# Mutations in a minibinder against ribosomal protein uL24

The target is bacterial large ribosomal subunit protein uL24.

Target sequence: MKNVKKIKGNQLHIKTGDRVMVIAGKDKGKVSNVKKALPQLNKVIVEDANMITKAMKANPMANFAGGLIKMEAPLNVSKVMLYCQKCEKPTRISYKVLENGKKTRVCKKCSEQFDV

Starting binder sequence: HMSPVKRAMNLIKIALMGADSTEAKRIIRLLYRILEENDLSDKERDDVEFLLGITFIRLDKIIARENQ

Predicted structure:
């Protein structure tokens, strides 16, 4: 990924695999997993959220007959919140510094770690 | 009327269908170049970002398969 545009210091607090709730838009209230975080775009792909359908042209040379592709479009991170399974609610995160000097993400309300 | 950006996007979609990890990484670089070097409409930008998301997900699967 060396040639992809990066914004220095722009690291998302939401990572691939996290459980999130959509808090805005037509999918508001949906709880699902992050399929892929896209830090360069400040967006995430959330399973079964922000579904769109794109038509693709036929290409006989590539043995492709064309059709409709339905998939999750990238969604701005401002429209989601991390979901704490212990609290059963969307939550903001805090960071705790472990004894080895590494930071871990914790639920702001119950201090449960997200990174275990 | 199909713009040069849309023609490039269609070729990229086809190339992605058979891509290995090296080809998928090249496609990602090209999609970022399209975002950076073109004056895209909102619809065109959404289309590029959608394909970029697909390519990242597919690359993760390709790398996982290659590491078996």
């Amino acid at each position: 990924m060396k040639n992809v545009k990066k914004i220095k210091g722009n690291q998302l607090h939401i990572k691939t695999g996290d459980r999130v709730m959509v808090i805005a838009g037509k999918d508001k209230g949906k709880v699902s997993n992050v399929k892929k975080a896209l830090p360069q775009l400040n967006k995430v792909i959330v399973e079964d959220a922000n579904m769109i359908t794109k038509a693709m042209k036929a290409n006989p040379m590539a043995n492709f007959a064309g059709g409709l592709i339905k998939m999750e479009a990238p969604l701005n991170v401002s429209k989601v919140m991390l979901y704490c399974q212990k609290c059963e609610k969307p939550t903001r995160i805090s960071y705790k510094v472990l004894e080895n000097g590494k930071k871990t993400r914790v639920c702001k309300k119950c201090s449960e770690q997200f990174d275990v | 009327h199909m713009s040069p950006v849309k023609r490039a996007m269609n070729l990229i979609k086809i190339a992605l269908m058979g891509a290995d990890s090296t080809e998928a990484k090249r496609i990602i670089r090209l999609l970022y170049r399209i975002l950076e070097e073109n004056d895209l409409s909102d619809k065109e930008r959404d289309d590029v970002e959608f394909l970029l998301g697909i390519t990242f997900i597919r690359l993760d699967k390709i790398i996982a398969r290659e590491n078996q």

All structures and binding effects described here are predicted by computation, and none has been measured.

1. What does Gly53→Ile do in the binder's third helix? Predicted affinity falls sharply relative to the starting design, which remains the reference. Gly53 lightly brushes the target's Leu38 and Ile45, whereas the mutant cannot be placed reliably on the target. Glycine has no side chain, so it probably allows a close approach that isoleucine obstructs.

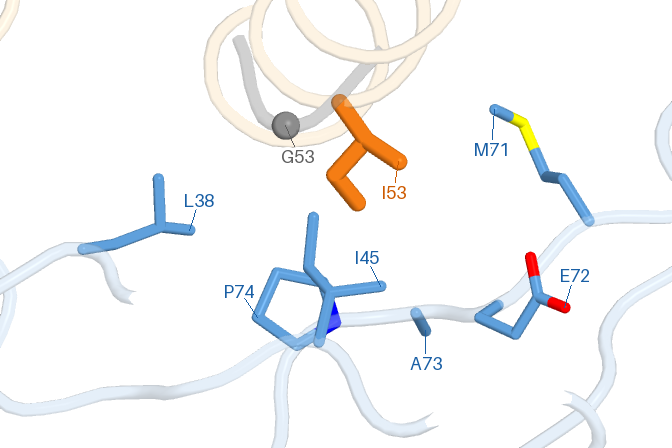
Gly53→Ile near the target's Leu38, Ile45 and Pro74, with the old side chain in gray, the new one in orange and target residues in blue. In every panel, a dashed line is a polar contact in that particular model; the text follows the consensus of the predictions, so the two can differ.

2. What if Tyr32→Phe in the second helix is paired with Leu52→Glu in the third? This mutant is predicted to bind far worse. In the reference, Tyr32 rests against target Gln40 and Leu52 against target Leu41, but the mutant yields no dependable complex. Putting a charge beside a hydrophobic leucine is a plausible cause, though the loss of the tyrosine hydroxyl could also contribute.

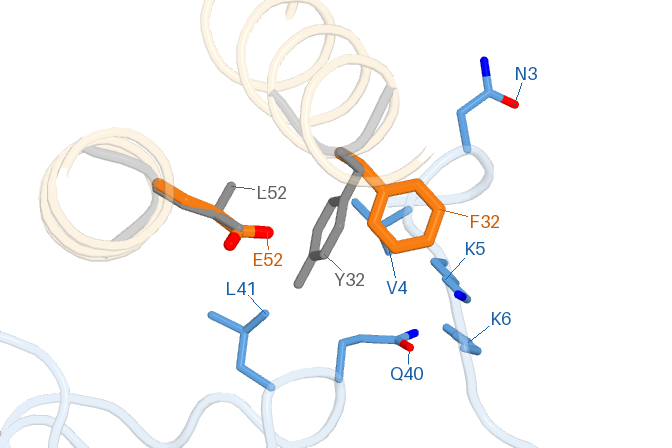
Tyr32→Phe and Leu52→Glu laid onto the reference pose, near the target's Gln40 and Leu41.

3. How do Asp47→Gln and Phe50→Trp, both in the third helix, affect binding? Together they are expected to reduce affinity. Asp47 forms a salt bridge with target Lys54, and Phe50 nestles among the target's Ile52, Lys54, Met71 and Ala73. The mutant's placement is uncertain, and either the missing charge or the larger ring could be responsible.

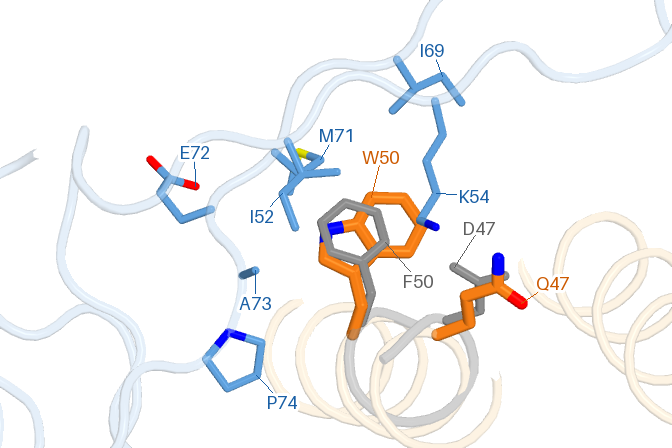
Asp47→Gln and Phe50→Trp with the target's Ile52, Lys54, Met71 and Ala73.

4. What comes of Tyr32→Trp? Predicted affinity is about the same, so tyrosine stays. Tryptophan keeps the contact with target Gln40 and also reaches target Leu41. The site seems to have room for a larger ring without rewarding it.

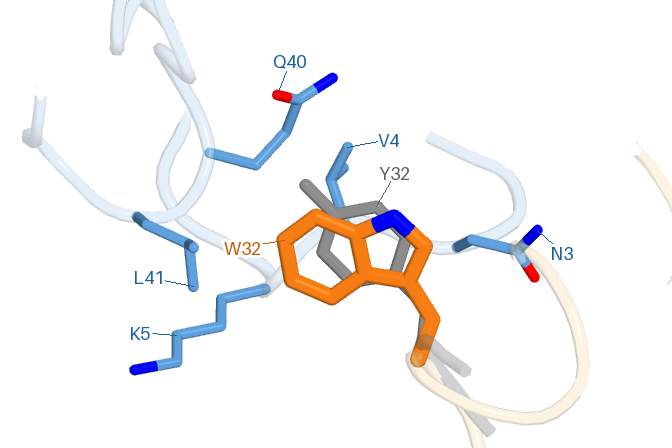
Tyr32→Trp beside the target's Gln40 and Leu41.

5. How does the binder respond to Ile54→Arg in its third helix? The modelled interaction gets stronger, and this mutant becomes the reference. Arginine, with its long hydrocarbon stem, lies against target Met71 as isoleucine did. The binder shifts: its Tyr32 gains a hydrogen bond to target Gln40 and its Ile57 meets target Lys36, while its Lys13 and Met17 leave the target's Met56 and Phe64. The benefit may come from this repositioning.

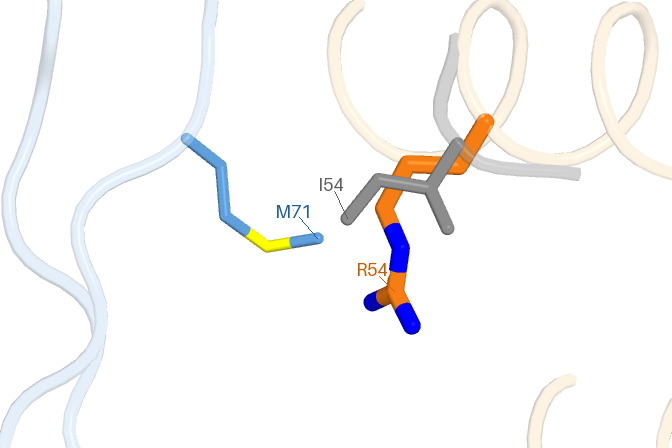
Ile54→Arg next to the target's Met71.

6. What happens with Glu49→Gln and Phe56→Lys in the same helix? Predicted affinity decreases steeply. In the reference, Glu49 touches target Leu41 and forms a salt bridge with target Lys43, while Phe56 covers the target's Lys36 and Leu38. No trustworthy arrangement emerges for the mutant. Removing an acid and adding a base probably suits this lysine-rich surface poorly, but the two effects cannot be separated.

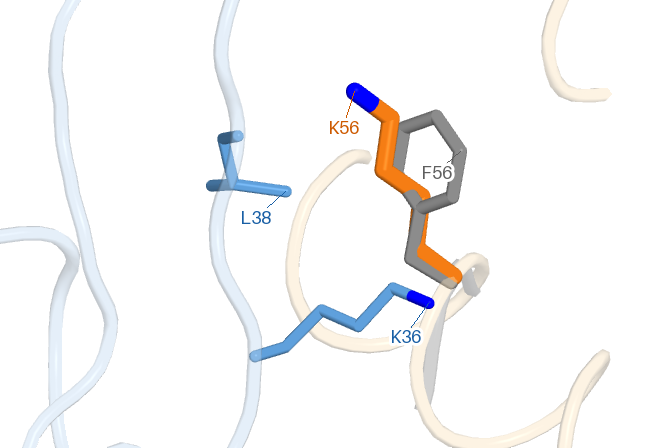
Phe56→Lys laid onto the reference pose, with the target's Lys36 and Leu38.

7. Further along that helix, what is the effect of Asp60→Trp? The modelled interaction gets much weaker. Asp60 makes a salt bridge with target Lys36, and with tryptophan there the binder has no convincing position. A bulky neutral ring cannot replace the charge pairing, which may explain the loss.

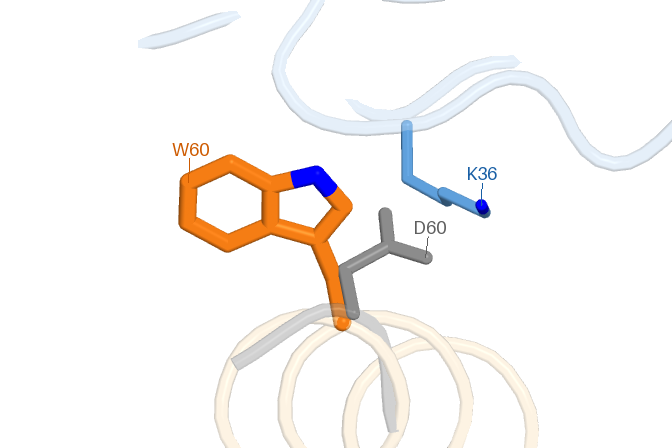
Asp60→Trp laid onto the reference pose, beside the target's Lys36.

8. How does Lys13→Ile in the first helix fare together with Phe56→Ala? The pair is expected to enhance affinity, and both mutations join Arg54 in the reference. Neither residue at binder position 13 contacts the target consistently here. Ala56 still touches target Lys36 but gives up target Leu38. Elsewhere, binder Arg54 gains a hydrogen bond to the backbone of target Glu72, and binder Tyr32 loses its bond to target Gln40. A smaller side chain may let the helix settle differently, although neither mutation can be credited alone.

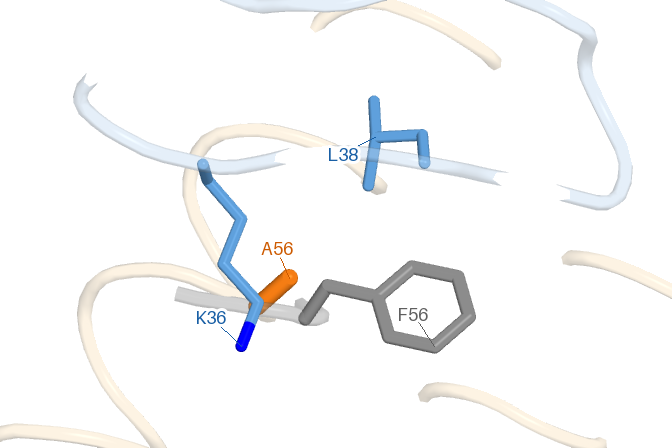
Phe56→Ala with the target's Lys36 and Leu38.

9. What does Ile57→Tyr change in the third helix? The mutant is predicted to bind worse. Isoleucine sits against the target's Lys36 and Ile45, whereas tyrosine meets its Lys35 and Lys36. Binder Arg54 moves away from the like charge of target Lys35, but also loses its hydrogen bond and salt bridge to target Glu72. Those losses, along with the hydrophobic contact at target Ile45, probably outweigh any relief.

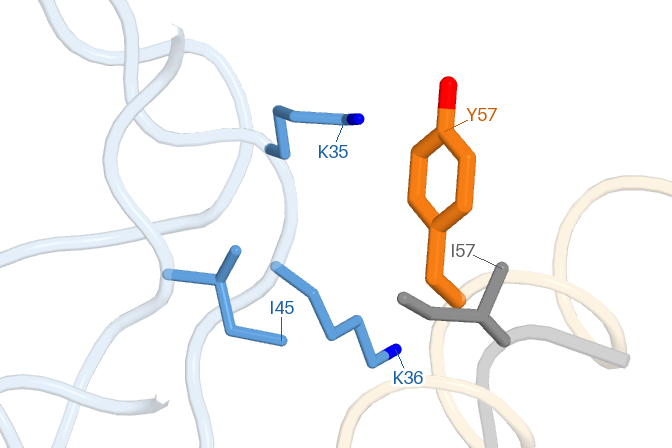
Ile57→Tyr among the target's Lys35, Lys36 and Ile45.

10. Does Ala56→Glu alter the interaction? Its modelled strength hardly changes, and alanine is retained. Glutamate touches both Lys36 and Leu38 of the target, where alanine touches only the lysine. No salt bridge appears, which may be why the added charge brings no advantage.

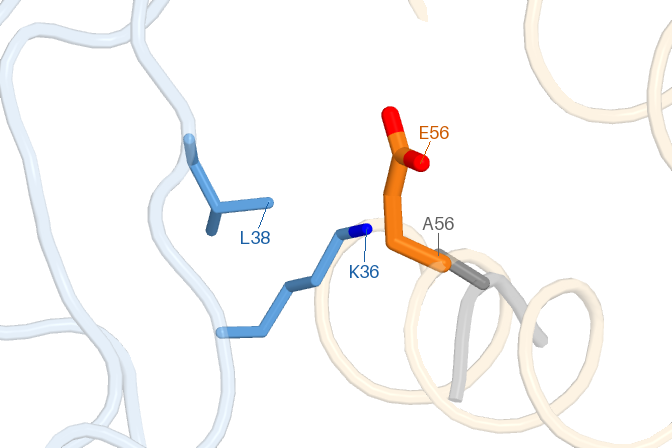
Ala56→Glu near the target's Lys36 and Leu38.

11. How does Tyr32→Leu compare with the reference? It is predicted to bind about equally well and is not carried forward. Tyrosine now contacts the target's Gln40 and Leu41. Leucine keeps only the first of these, while binder Ile57 picks up target Lys35. An aromatic ring appears dispensable at this position.

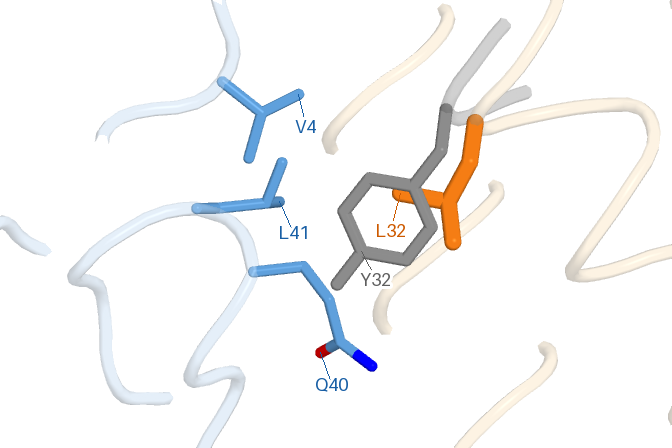
Tyr32→Leu with the target's Val4, Gln40 and Leu41.

12. What follows from Gly53→Phe? A large reduction in affinity is expected. Where glycine only grazes the target's Leu38 and Ile45, phenylalanine presses against both, plus target Lys36, Leu41, Lys43, Val44 and Pro74. The binder moves, however, and its Arg54 loses the contact with target Met71 and the hydrogen bond to target Glu72. The ring seems to act as a wedge, gaining contacts at its neighbour's expense.

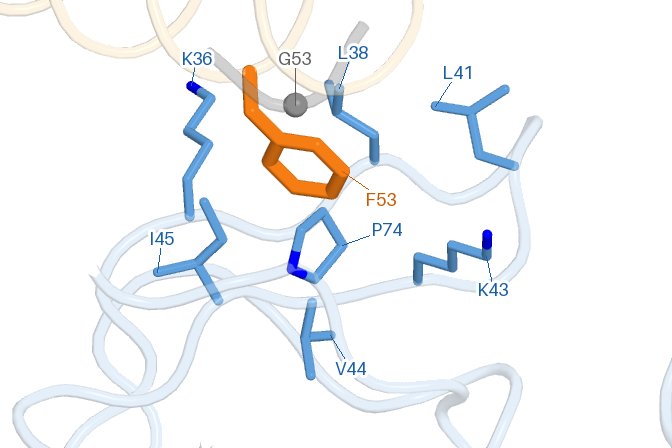
Gly53→Phe amid the target's Leu38, Leu41, Lys43, Ile45 and Pro74.

13. What is the result of Asp60→Asn? Predicted affinity drops greatly. Aspartate lies against target Lys36 and pairs with its charge, but asparagine scarcely reaches it, and the binder shifts. Since the two side chains are similar in size and neutral tryptophan also fares badly, the negative charge is probably what matters.

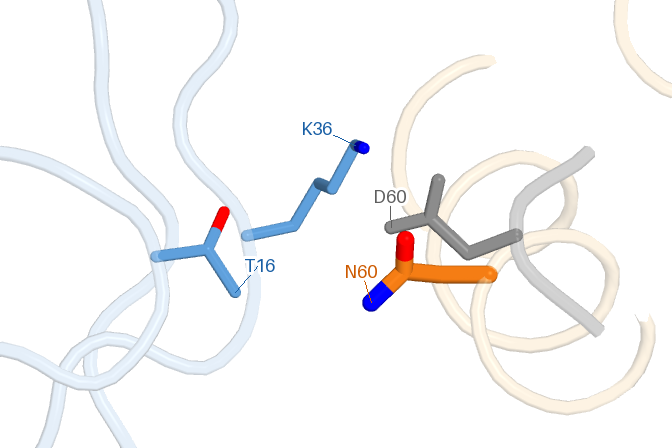
Asp60→Asn with the target's Thr16 and Lys36.

14. What if Tyr32→Gln is combined with Arg45→Asp in the third helix? The modelled interaction weakens considerably. Glutamine trades tyrosine's packing against the target's Gln40 and Leu41 for a hydrogen bond to that Gln40. Binder position 45 has no lasting target contact before or after. Lost hydrophobic surface may matter, but so may an effect of the charge reversal that the contacts do not reveal.

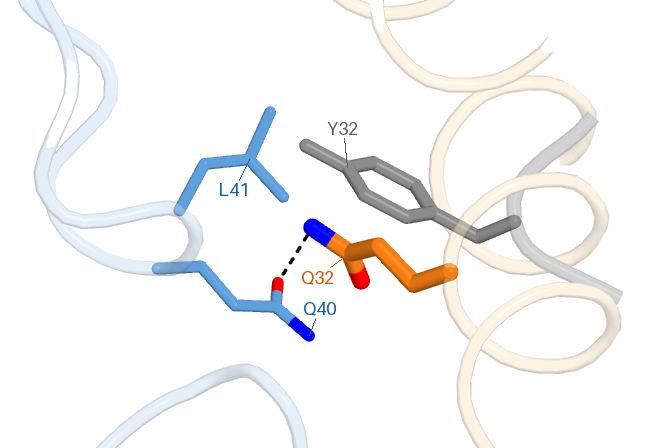
Tyr32→Gln beside the target's Gln40 and Leu41.

15. How does the binder take Gly53→Leu? It is predicted to bind much worse. Leucine turns glycine's faint contacts into packing against the target's Leu38, Leu41, Ile45 and Pro74, and binder Phe50 also reaches that proline. Yet binder Asp47 loses its salt bridge to target Lys54, and binder Arg54 leaves target Met71. As with isoleucine and phenylalanine, bulk here probably keeps the helix from seating closely.

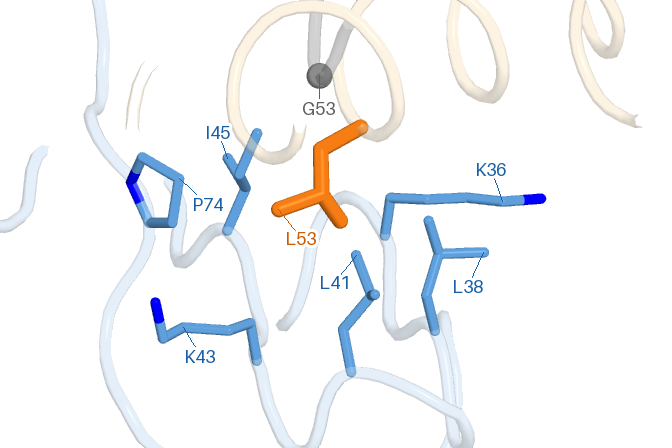
Gly53→Leu among the target's Leu38, Leu41, Ile45 and Pro74.

16. What does Leu51→Tyr do in the third helix? Predicted affinity increases, making this mutant the reference. Leucine has no regular contact with the target, and tyrosine only skims target Lys54. In the binder's first helix, however, Met9 gains a contact with target Met56, and Ile13 with the target's Met56 and Phe64. The benefit may therefore be indirect, as the tyrosine's own contact explains little.

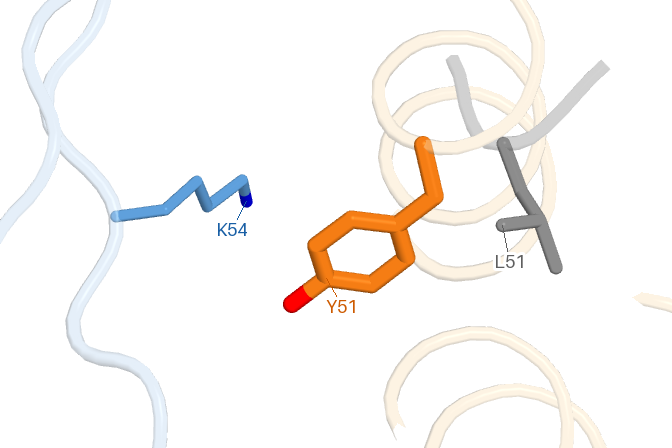
Leu51→Tyr near the target's Lys54.

The best design overall carries Lys13→Ile, Leu51→Tyr, Ile54→Arg and Phe56→Ala. It is predicted to bind far better than the starting design, and its interface is modelled with confidence.

Final binder sequence: HMSPVKRAMNLIIIALMGADSTEAKRIIRLLYRILEENDLSDKERDDVEFYLGRTAIRLDKIIARENQ

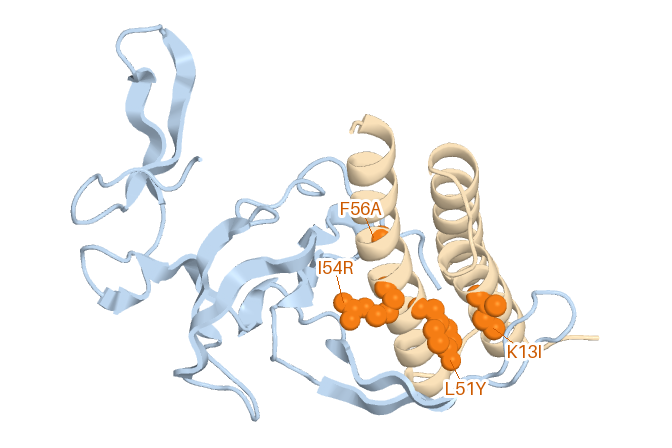
The whole final complex, with the target in pale blue, the binder in pale orange and the side chains that differ from the start as orange spheres.

Against this target, the predictions favor a binder whose third helix combines hydrophobic packing with acidic side chains facing lysines. Binder Phe50 occupies the patch around the target's Ile52, Ile69, Met71 and Ala73, and aliphatic Ile57 meets target Ile45. Between them, binder position 53 does best as glycine. The binder's Asp47, Glu49 and Asp60 pair with the target's Lys54, Lys43 and Lys36, respectively, with the clearest evidence for Asp60. Arginine suits binder position 54, where it can both lie against target Met71 and pair with target Glu72.

Around this core, the favored design sets its hydrophobic Met9, Ile13 and Met17 against the target's Met56 and Phe64, and has tyrosine at position 51. Binder position 32 accepts tyrosine, tryptophan or leucine, and position 56 accepts alanine or glutamate. The predictions argue against bulk at binder position 53, tyrosine at 57 and a neutral residue at 60. Less directly, the paired mutations caution against neutralizing Asp47 or Glu49, enlarging Phe50 or putting a charge in place of Leu52. Extra contacts at one position are not expected to help when they displace those nearby.